Designing a minibinder against OpuCA

The target is the carnitine transport ATP-binding protein OpuCA from Gammaproteobacteria.

Target sequence: MTHLVSDLMTPDPFAISAQNTLHDAHNLMKEKNVRHIPVINEHGGLVGMLTQKIMIAQVMNIMANYSASALERKEKQTKVVDIMATDFTSISPEQPLHEVAKFFVENRHGCMPVVDKDNNLVGILTSSDFVRLAAALLS

Starting binder: DEEDEEDEEEEIAEAVFYFFVFLDRFGFGIDSIEDLADLHDDVSDLYEDLKEDPNANPKVIKVLKYVLQSLQQKLIEKIKEESQ

The two are predicted to dock like this:
Amino acid sequence: MTHLVSDLMTPDPFAISAQNTLHDAHNLMKEKNVRHIPVINEHGGLVGMLTQKIMIAQVMNIMANYSASALERKEKQTKVVDIMATDFTSISPEQPLHEVAKFFVENRHGCMPVVDKDNNLVGILTSSDFVRLAAALLS
Amino acid sequence: DEEDEEDEEEEIAEAVFYFFVFLDRFGFGIDSIEDLADLHDDVSDLYEDLKEDPNANPKVIKVLKYVLQSLQQKLIEKIKEESQ
């Protein structure tokens, strides 16, 4: 049996609009216990990624330029589109897992958005999904 | 100037303190070795990236250095707890 990205990915991942704020992103990360959030446009197309590293960088910049007491206010004024990563790599649901696994070997904390042929966000794949697969195969 | 360095050092310590308050507020987990290791790696990557960025705020770089040291200590302590 050939294992495809769609066989292992998390479908319908939590996502955020590029027009939402850093404050919204932090709340979503907390509420849904996620550390990576795909960013979508008004059509559901993938336009960016928010990661824990990006969120840390923004908090540090706010505290360095203002103060800790200003953090919430500044986070409500900061749009996701202004801080999101745009140099991310996306994958397709039809890709064989063995091709994609190579990226996760090189990227220790890998998290890759899965898009269809029209660039619509359809899933997310992480290194821990491969651990879950391995656990299922070995049991 | 020693007085300026002491003021900056106090400012950095405050920023490090509030960083950890922020982690608790927003639920970034530091409860497991895996969570601490993941956080340490992200902070380390950010620190290394900013050191090579000519536009990076030097204060942020210094704060991250101390945050990284604190995370390393927390990770060591957590490993000791689980080995007992």

All structures and effects on binding described here come from computation rather than experiment.

1. What does F28L/D38S/L50A do to the starting design? It is predicted to strengthen binding greatly, and this candidate becomes the parent. Binder loop residue 28 shifts from target H26 and Q52 to R35. In helix 2, the small S38 hydrogen-bonds to target Q52 instead of H109, while still resting against that histidine. Position 50 makes no lasting contact either way. No single change can be given the credit.

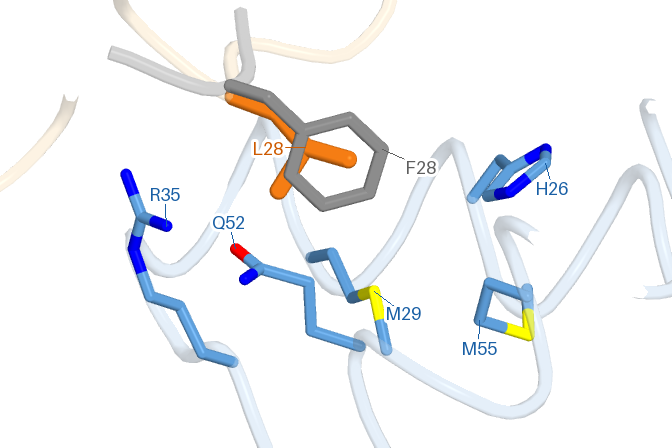
F28L, with the old side chain gray, the new one orange, and target residues including H26, R35 and Q52 blue. Throughout, dashed lines are the polar contacts of just the one model drawn; the text follows the consensus of the predictions, so the two can differ.

2. How does F26Y/G27Y/S38Q/D41R compare with this parent? It is a poorer predicted binder and is dropped. Y26 stays against target H26, and Y27 reaches target M29 and R35. However, Q38 loses the hydrogen bond to target Q52, and R41 replaces a salt bridge to target R108 with a like charge. These polar losses may outweigh the added packing.

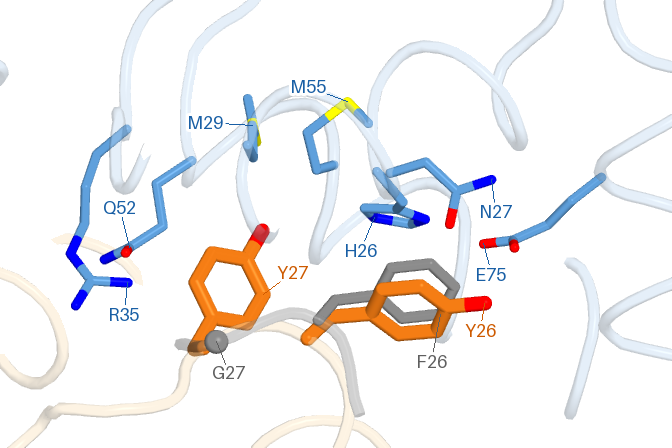
F26Y/G27Y beside target H26, M29 and R35.

3. What follows from A15L/D35S/L39D/V63I? Predicted binding weakens, so the parent stays. L15 gains packing against target M63, and I63 against target A64. The salt bridge to target R35 passes from binder position 35 to D39, which also takes over S38's hydrogen bond to target Q52. Burying a charge where leucine sat may cost more than these bonds repay.

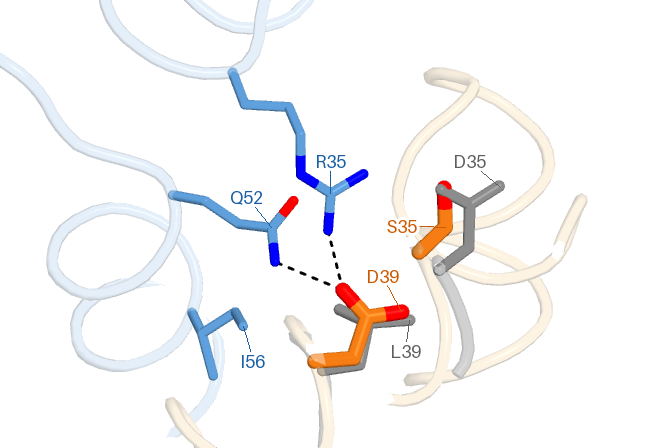
D35S/L39D near target R35, Q52 and I56.

4. How does A15L/R25D/F26M/V60L fare? This is a better predicted binder and becomes the parent. Along helix 1, L15 reaches target M63, the flexible M26 touches target M29 as well as H26, and D25 forms a hydrogen bond to target H26 and a salt bridge to K30, replacing one to E72. L60 keeps valine's partners, target M60 and A64. A closer fit along helix 1 plausibly explains the gain.

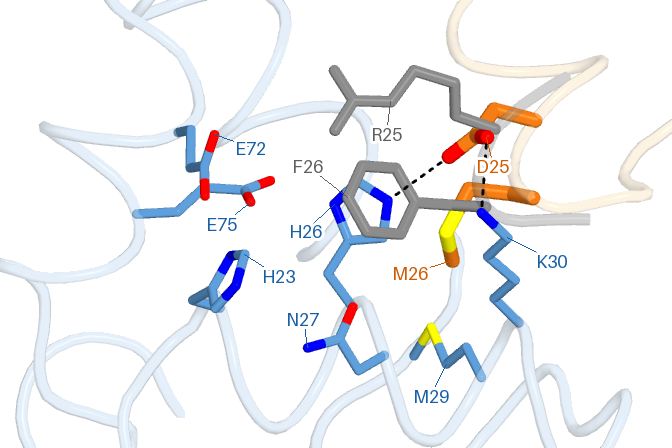
R25D/F26M with target H26, M29, K30 and E72.

5. What is the effect of F22V/D35G/V43A/L64Y? Predicted binding is about the same, and the parent is kept. V22 trades target H26 for M63 while keeping V59, A43 sits clear of the target, and Y64 still meets target M60. G35 gives up the salt bridge to target R35, which suggests that this bridge is dispensable, though new packing elsewhere could mask a cost.

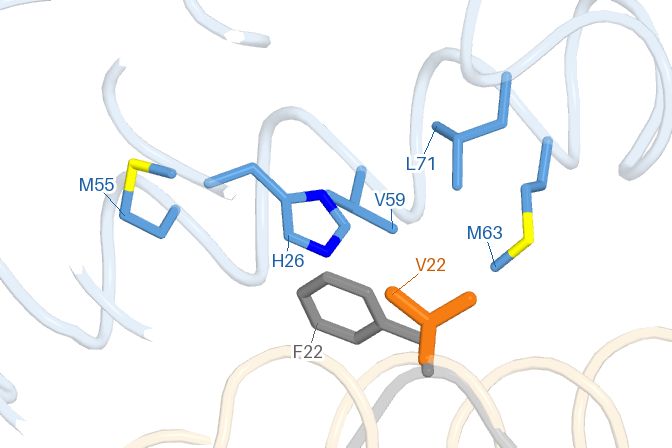
F22V among target H26, V59 and M63.

6. What happens with E34G/D42E/L46K/L60D? The changes are predicted to weaken binding sharply and are discarded. The candidate cannot be placed reliably on the target, so its contacts are unknown. In the parent, D42 hydrogen-bonds to target Q52, and L46 lies against target K53, I56 and A57. A lysine may suit that largely nonpolar patch poorly, especially beside another lysine.

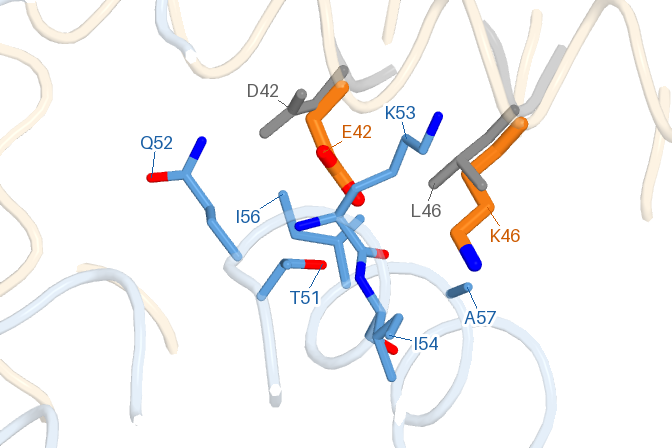
D42E/L46K laid onto the parent's pose, near target Q52, K53, I56 and A57.

7. Where does F22R/G29Q/D35Y/A37Y stand? It is a much poorer predicted binder, leaving the parent in place. R22 gains a hydrogen bond to target H26 and a salt bridge to E75, while Y35 trades its bridge to target R35 for packing. Q29 and Y37 make little or no contact. Binder M26 and V63 lose target M29 and M60, respectively, perhaps because a long, charged residue at 22 disturbs the hydrophobic fit.

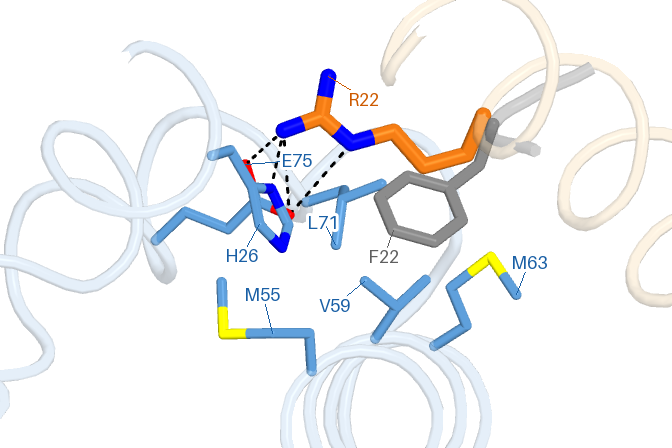
F22R with target H26, V59, L71 and E75.

8. What does L15G/L46Q/K59P/L60I do? It weakens predicted binding greatly and is set aside. G15 all but leaves target M63, Q46 loses target K53 and puts a polar amide against I56 and A57, and P59 loses target A64. I60 keeps its partners and adds target M63. Besides the lost packing, glycine and proline may destabilize their helices.

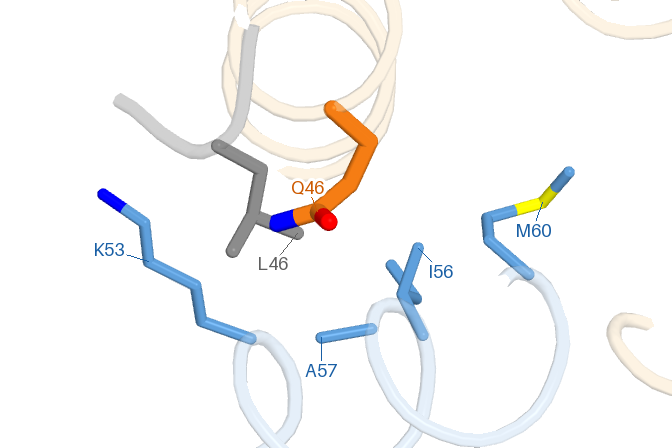
L46Q beside target K53, I56 and A57.

9. How does F19Y/A37S/D42N turn out? Binding is predicted to be far weaker, so the parent remains. Y19 hydrogen-bonds to the backbone of target M60 but leaves I56 and V59. S37 adds hydrogen bonds to target R108 and H109. N42 keeps aspartate's contacts, yet offers no negative charge to target K53. The extra hydrogen bonds apparently cannot replace the lost packing or charge.

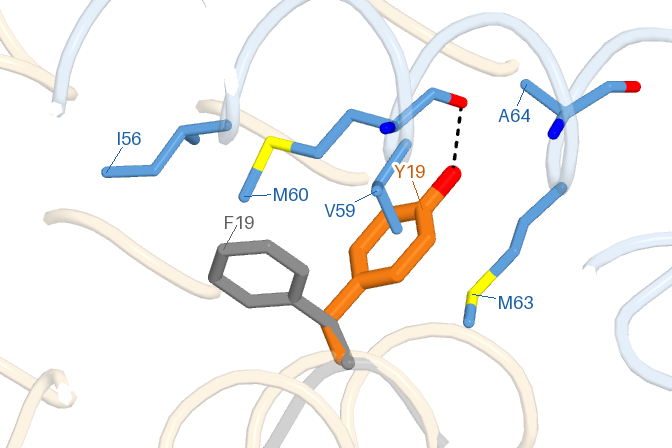
F19Y among target I56, V59, M60 and M63.

10. What comes of F22Y/D42L/L46D/K59L? The candidate is a far poorer predicted binder and is not kept. L42 cannot hydrogen-bond to target Q52, and D46 loses target I56, though it bonds to the backbone of A57. Y22 adds target L71, while L59 only grazes target A64. Swapping the acidic and hydrophobic residues of helix 2 probably mismatches both sites.

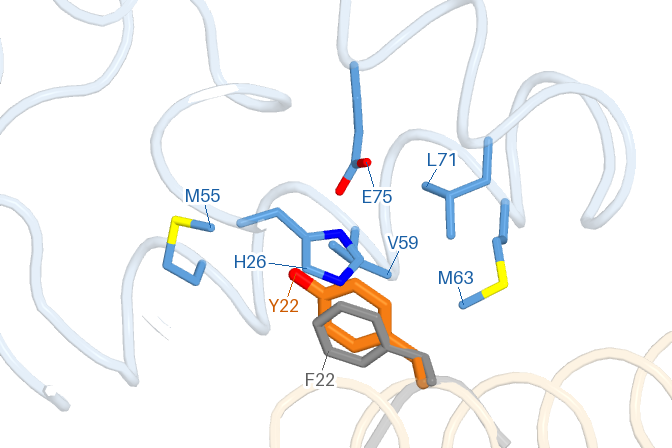
F22Y near target H26, V59 and L71.

11. What about A37I/L39V/D41G/L64P? Predicted binding weakens markedly, and the parent stands. Binder positions 37, 39 and 41 all end up out of contact, with G41 forfeiting the salt bridge to target R108 and the hydrogen bond to H109. P64 still touches target M60, but proline lacks a backbone hydrogen-bond donor and may distort helix 3.

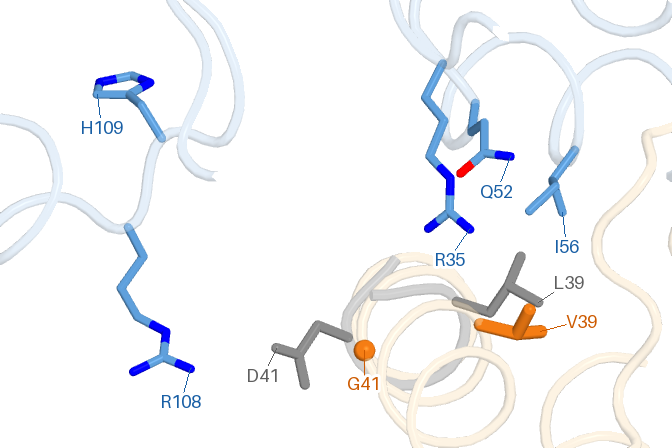
L39V/D41G with target Q52, I56, R108 and H109.

12. How does F22Y/S38T/L60F compare? It is a poorer predicted binder and goes no further. Y22 adds target L71 and a hydrogen bond to E75, and F60 exchanges target A64 for N61. T38 loses serine's hydrogen bond to target Q52 and its packing against H109, hinting that even an extra methyl group fits badly there.

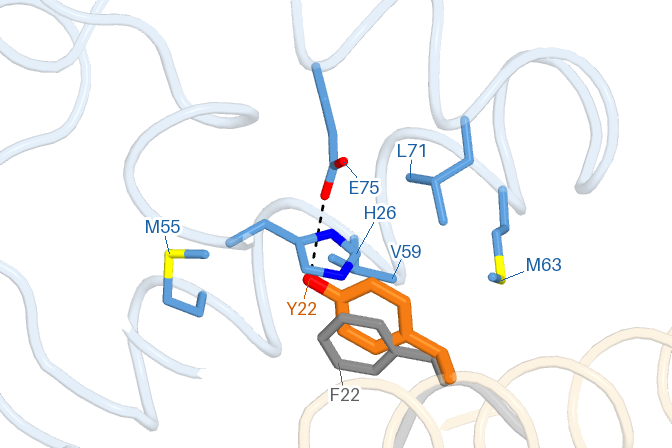
F22Y beside target H26, V59, L71 and E75.

13. What results from D25A/A37V/L39Y/L46I? Predicted binding hardly moves, and the parent is retained. I46 preserves leucine's contacts with target K53, I56 and A57, consistent with a need for hydrophobic bulk there. A25 loses the salt bridge to target K30, Y39 settles against target Q52, and V37 has no stable partner. The gains and losses may simply cancel.

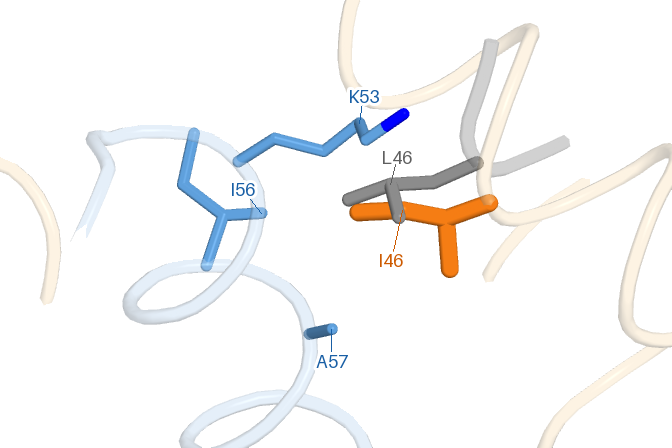
L46I against target K53, I56 and A57.

14. What does G27L/E34Y/S38Q bring? It is predicted to weaken binding and is dropped. Despite their size, L27 and Y34 only brush the target, and binder L28 slips off target R35. Q38 again loses the hydrogen bond to target Q52, adding to the evidence that serine suits this spot.

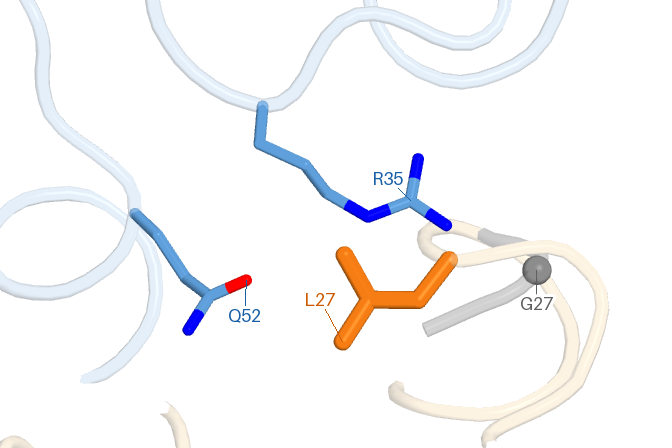
G27L near target R35 and Q52.

15. How does D35N/N57E/L60I fare? It leaves predicted binding essentially unchanged, so the parent stays. N35 loses the salt bridge to target R35, loop residue E57 loses the hydrogen bond to target N65, and I60 keeps target A64 but not M60. New contacts, including a hydrogen bond from binder S38 to target R35, may compensate.

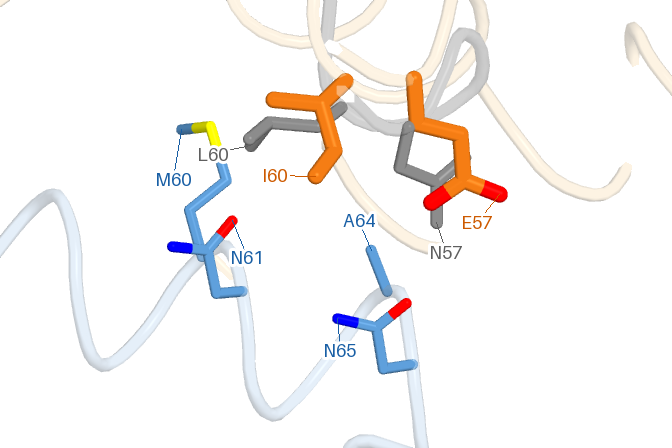
N57E/L60I with target M60, A64 and N65.

16. What happens with F22T/D35G/L39I/L60E? The changes are predicted to strengthen binding, making this the parent. T22 leaves target H26 and nestles among V59, M63 and L71, while I39 meets target I56. G35 drops its salt bridge, and E60 keeps target M60 and A64, presumably through its methylene groups. Binder F19, M26 and L28 all gain packing, so a smaller residue at 22 may let its neighbors settle closer, though its effect is not isolated.

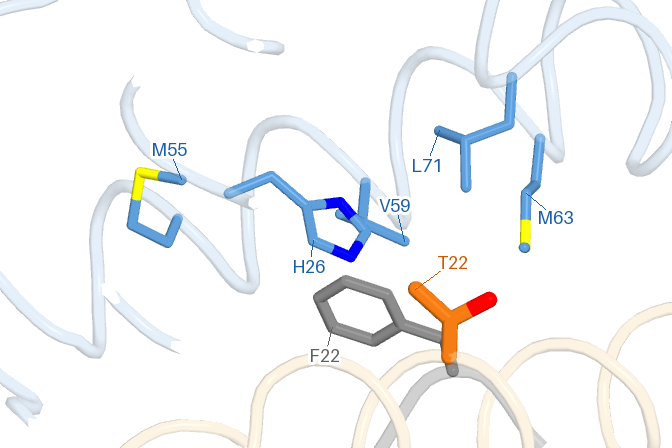
F22T among target H26, V59, M63 and L71.

17. Where does L15Y/L28D/D42N/V63M stand against this parent? It is a much poorer predicted binder and is discarded. Y15 broadens its contacts, but D28 gives up packing with target M29, Q52 and I56 for a salt bridge to R35. N42 loses its charge and its hydrogen bond to the backbone of target K53, and binder M63 leaves target M60. Any of these losses could contribute.

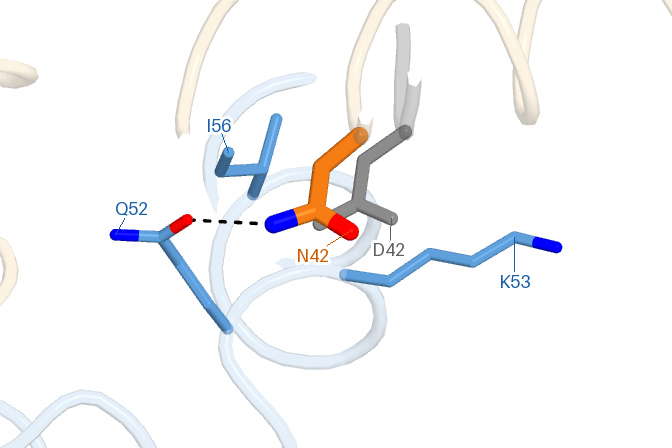
D42N beside target Q52, K53 and I56.

18. What is the effect of L28F/E60L/L64Y/E81A? Predicted binding stays about level, and the parent is kept. F28 exchanges target I56 for M55, L60 adds target N61, Y64 stays on target M60, and position 81 remains outside the interface. Binder positions 28 and 64 thus seem to accept an aromatic ring in place of leucine.

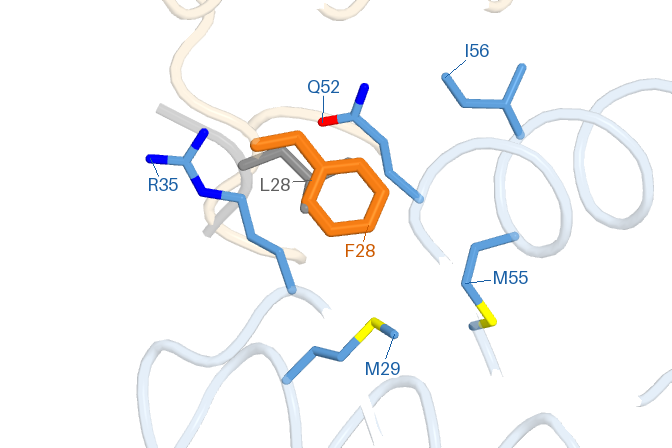
L28F with target M29, R35, Q52, M55 and I56.

The best design overall is candidate 16, a far better predicted binder than the start. It accumulates the changes of candidates 1, 4 and 16, giving A15L/F22T/R25D/F26M/F28L/D35G/D38S/L39I/L50A/V60E.

Final binder: DEEDEEDEEEEIAELVFYFFVTLDDMGLGIDSIEGLASIHDDVSDLYEDAKEDPNANPKEIKVLKYVLQSLQQKLIEKIKEESQ

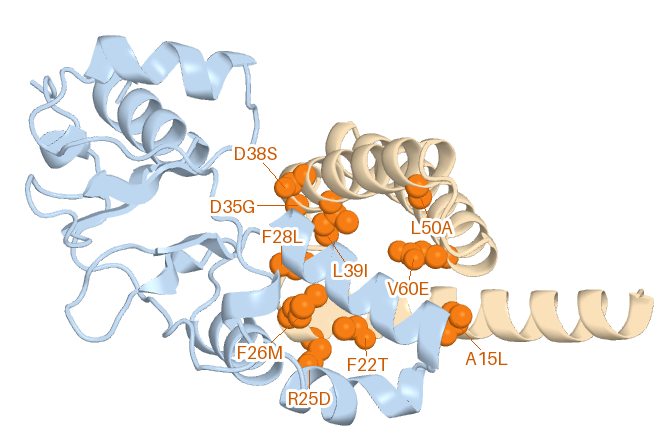
The final complex, with the target pale blue, the binder pale orange, and side chains that differ from the start as orange spheres.

What does this target want from a binder? Because changes come in groups, the preferences at single positions are inferences. The predictions favor hydrophobic cover for the target helix bearing I56, V59, M60 and M63, supplied by binder L15, F19, M26, L28, I39, L46, V63 and L64. Leucine or isoleucine suits position 46, a nonpolar side chain suits 28, and a compact one such as threonine suits 22.

Beside that patch, the predictions favor precise polar partners: binder S38 for target Q52, D41 for target R108 and H109, and D42 for target Q52 and K53. Every candidate that replaces one of these is a poorer predicted binder. The salt bridges from binder positions 25 and 35 appear less important, and position 60 accepts leucine, isoleucine or glutamate.

The predictions disfavor polar or charged residues at binder position 46, aspartate at 28, tyrosine at 19, arginine or tyrosine at 22, bulk at 27, and proline in helix 3. Overall, they favor preserving hydrophobic packing over trading it for an extra hydrogen bond or salt bridge.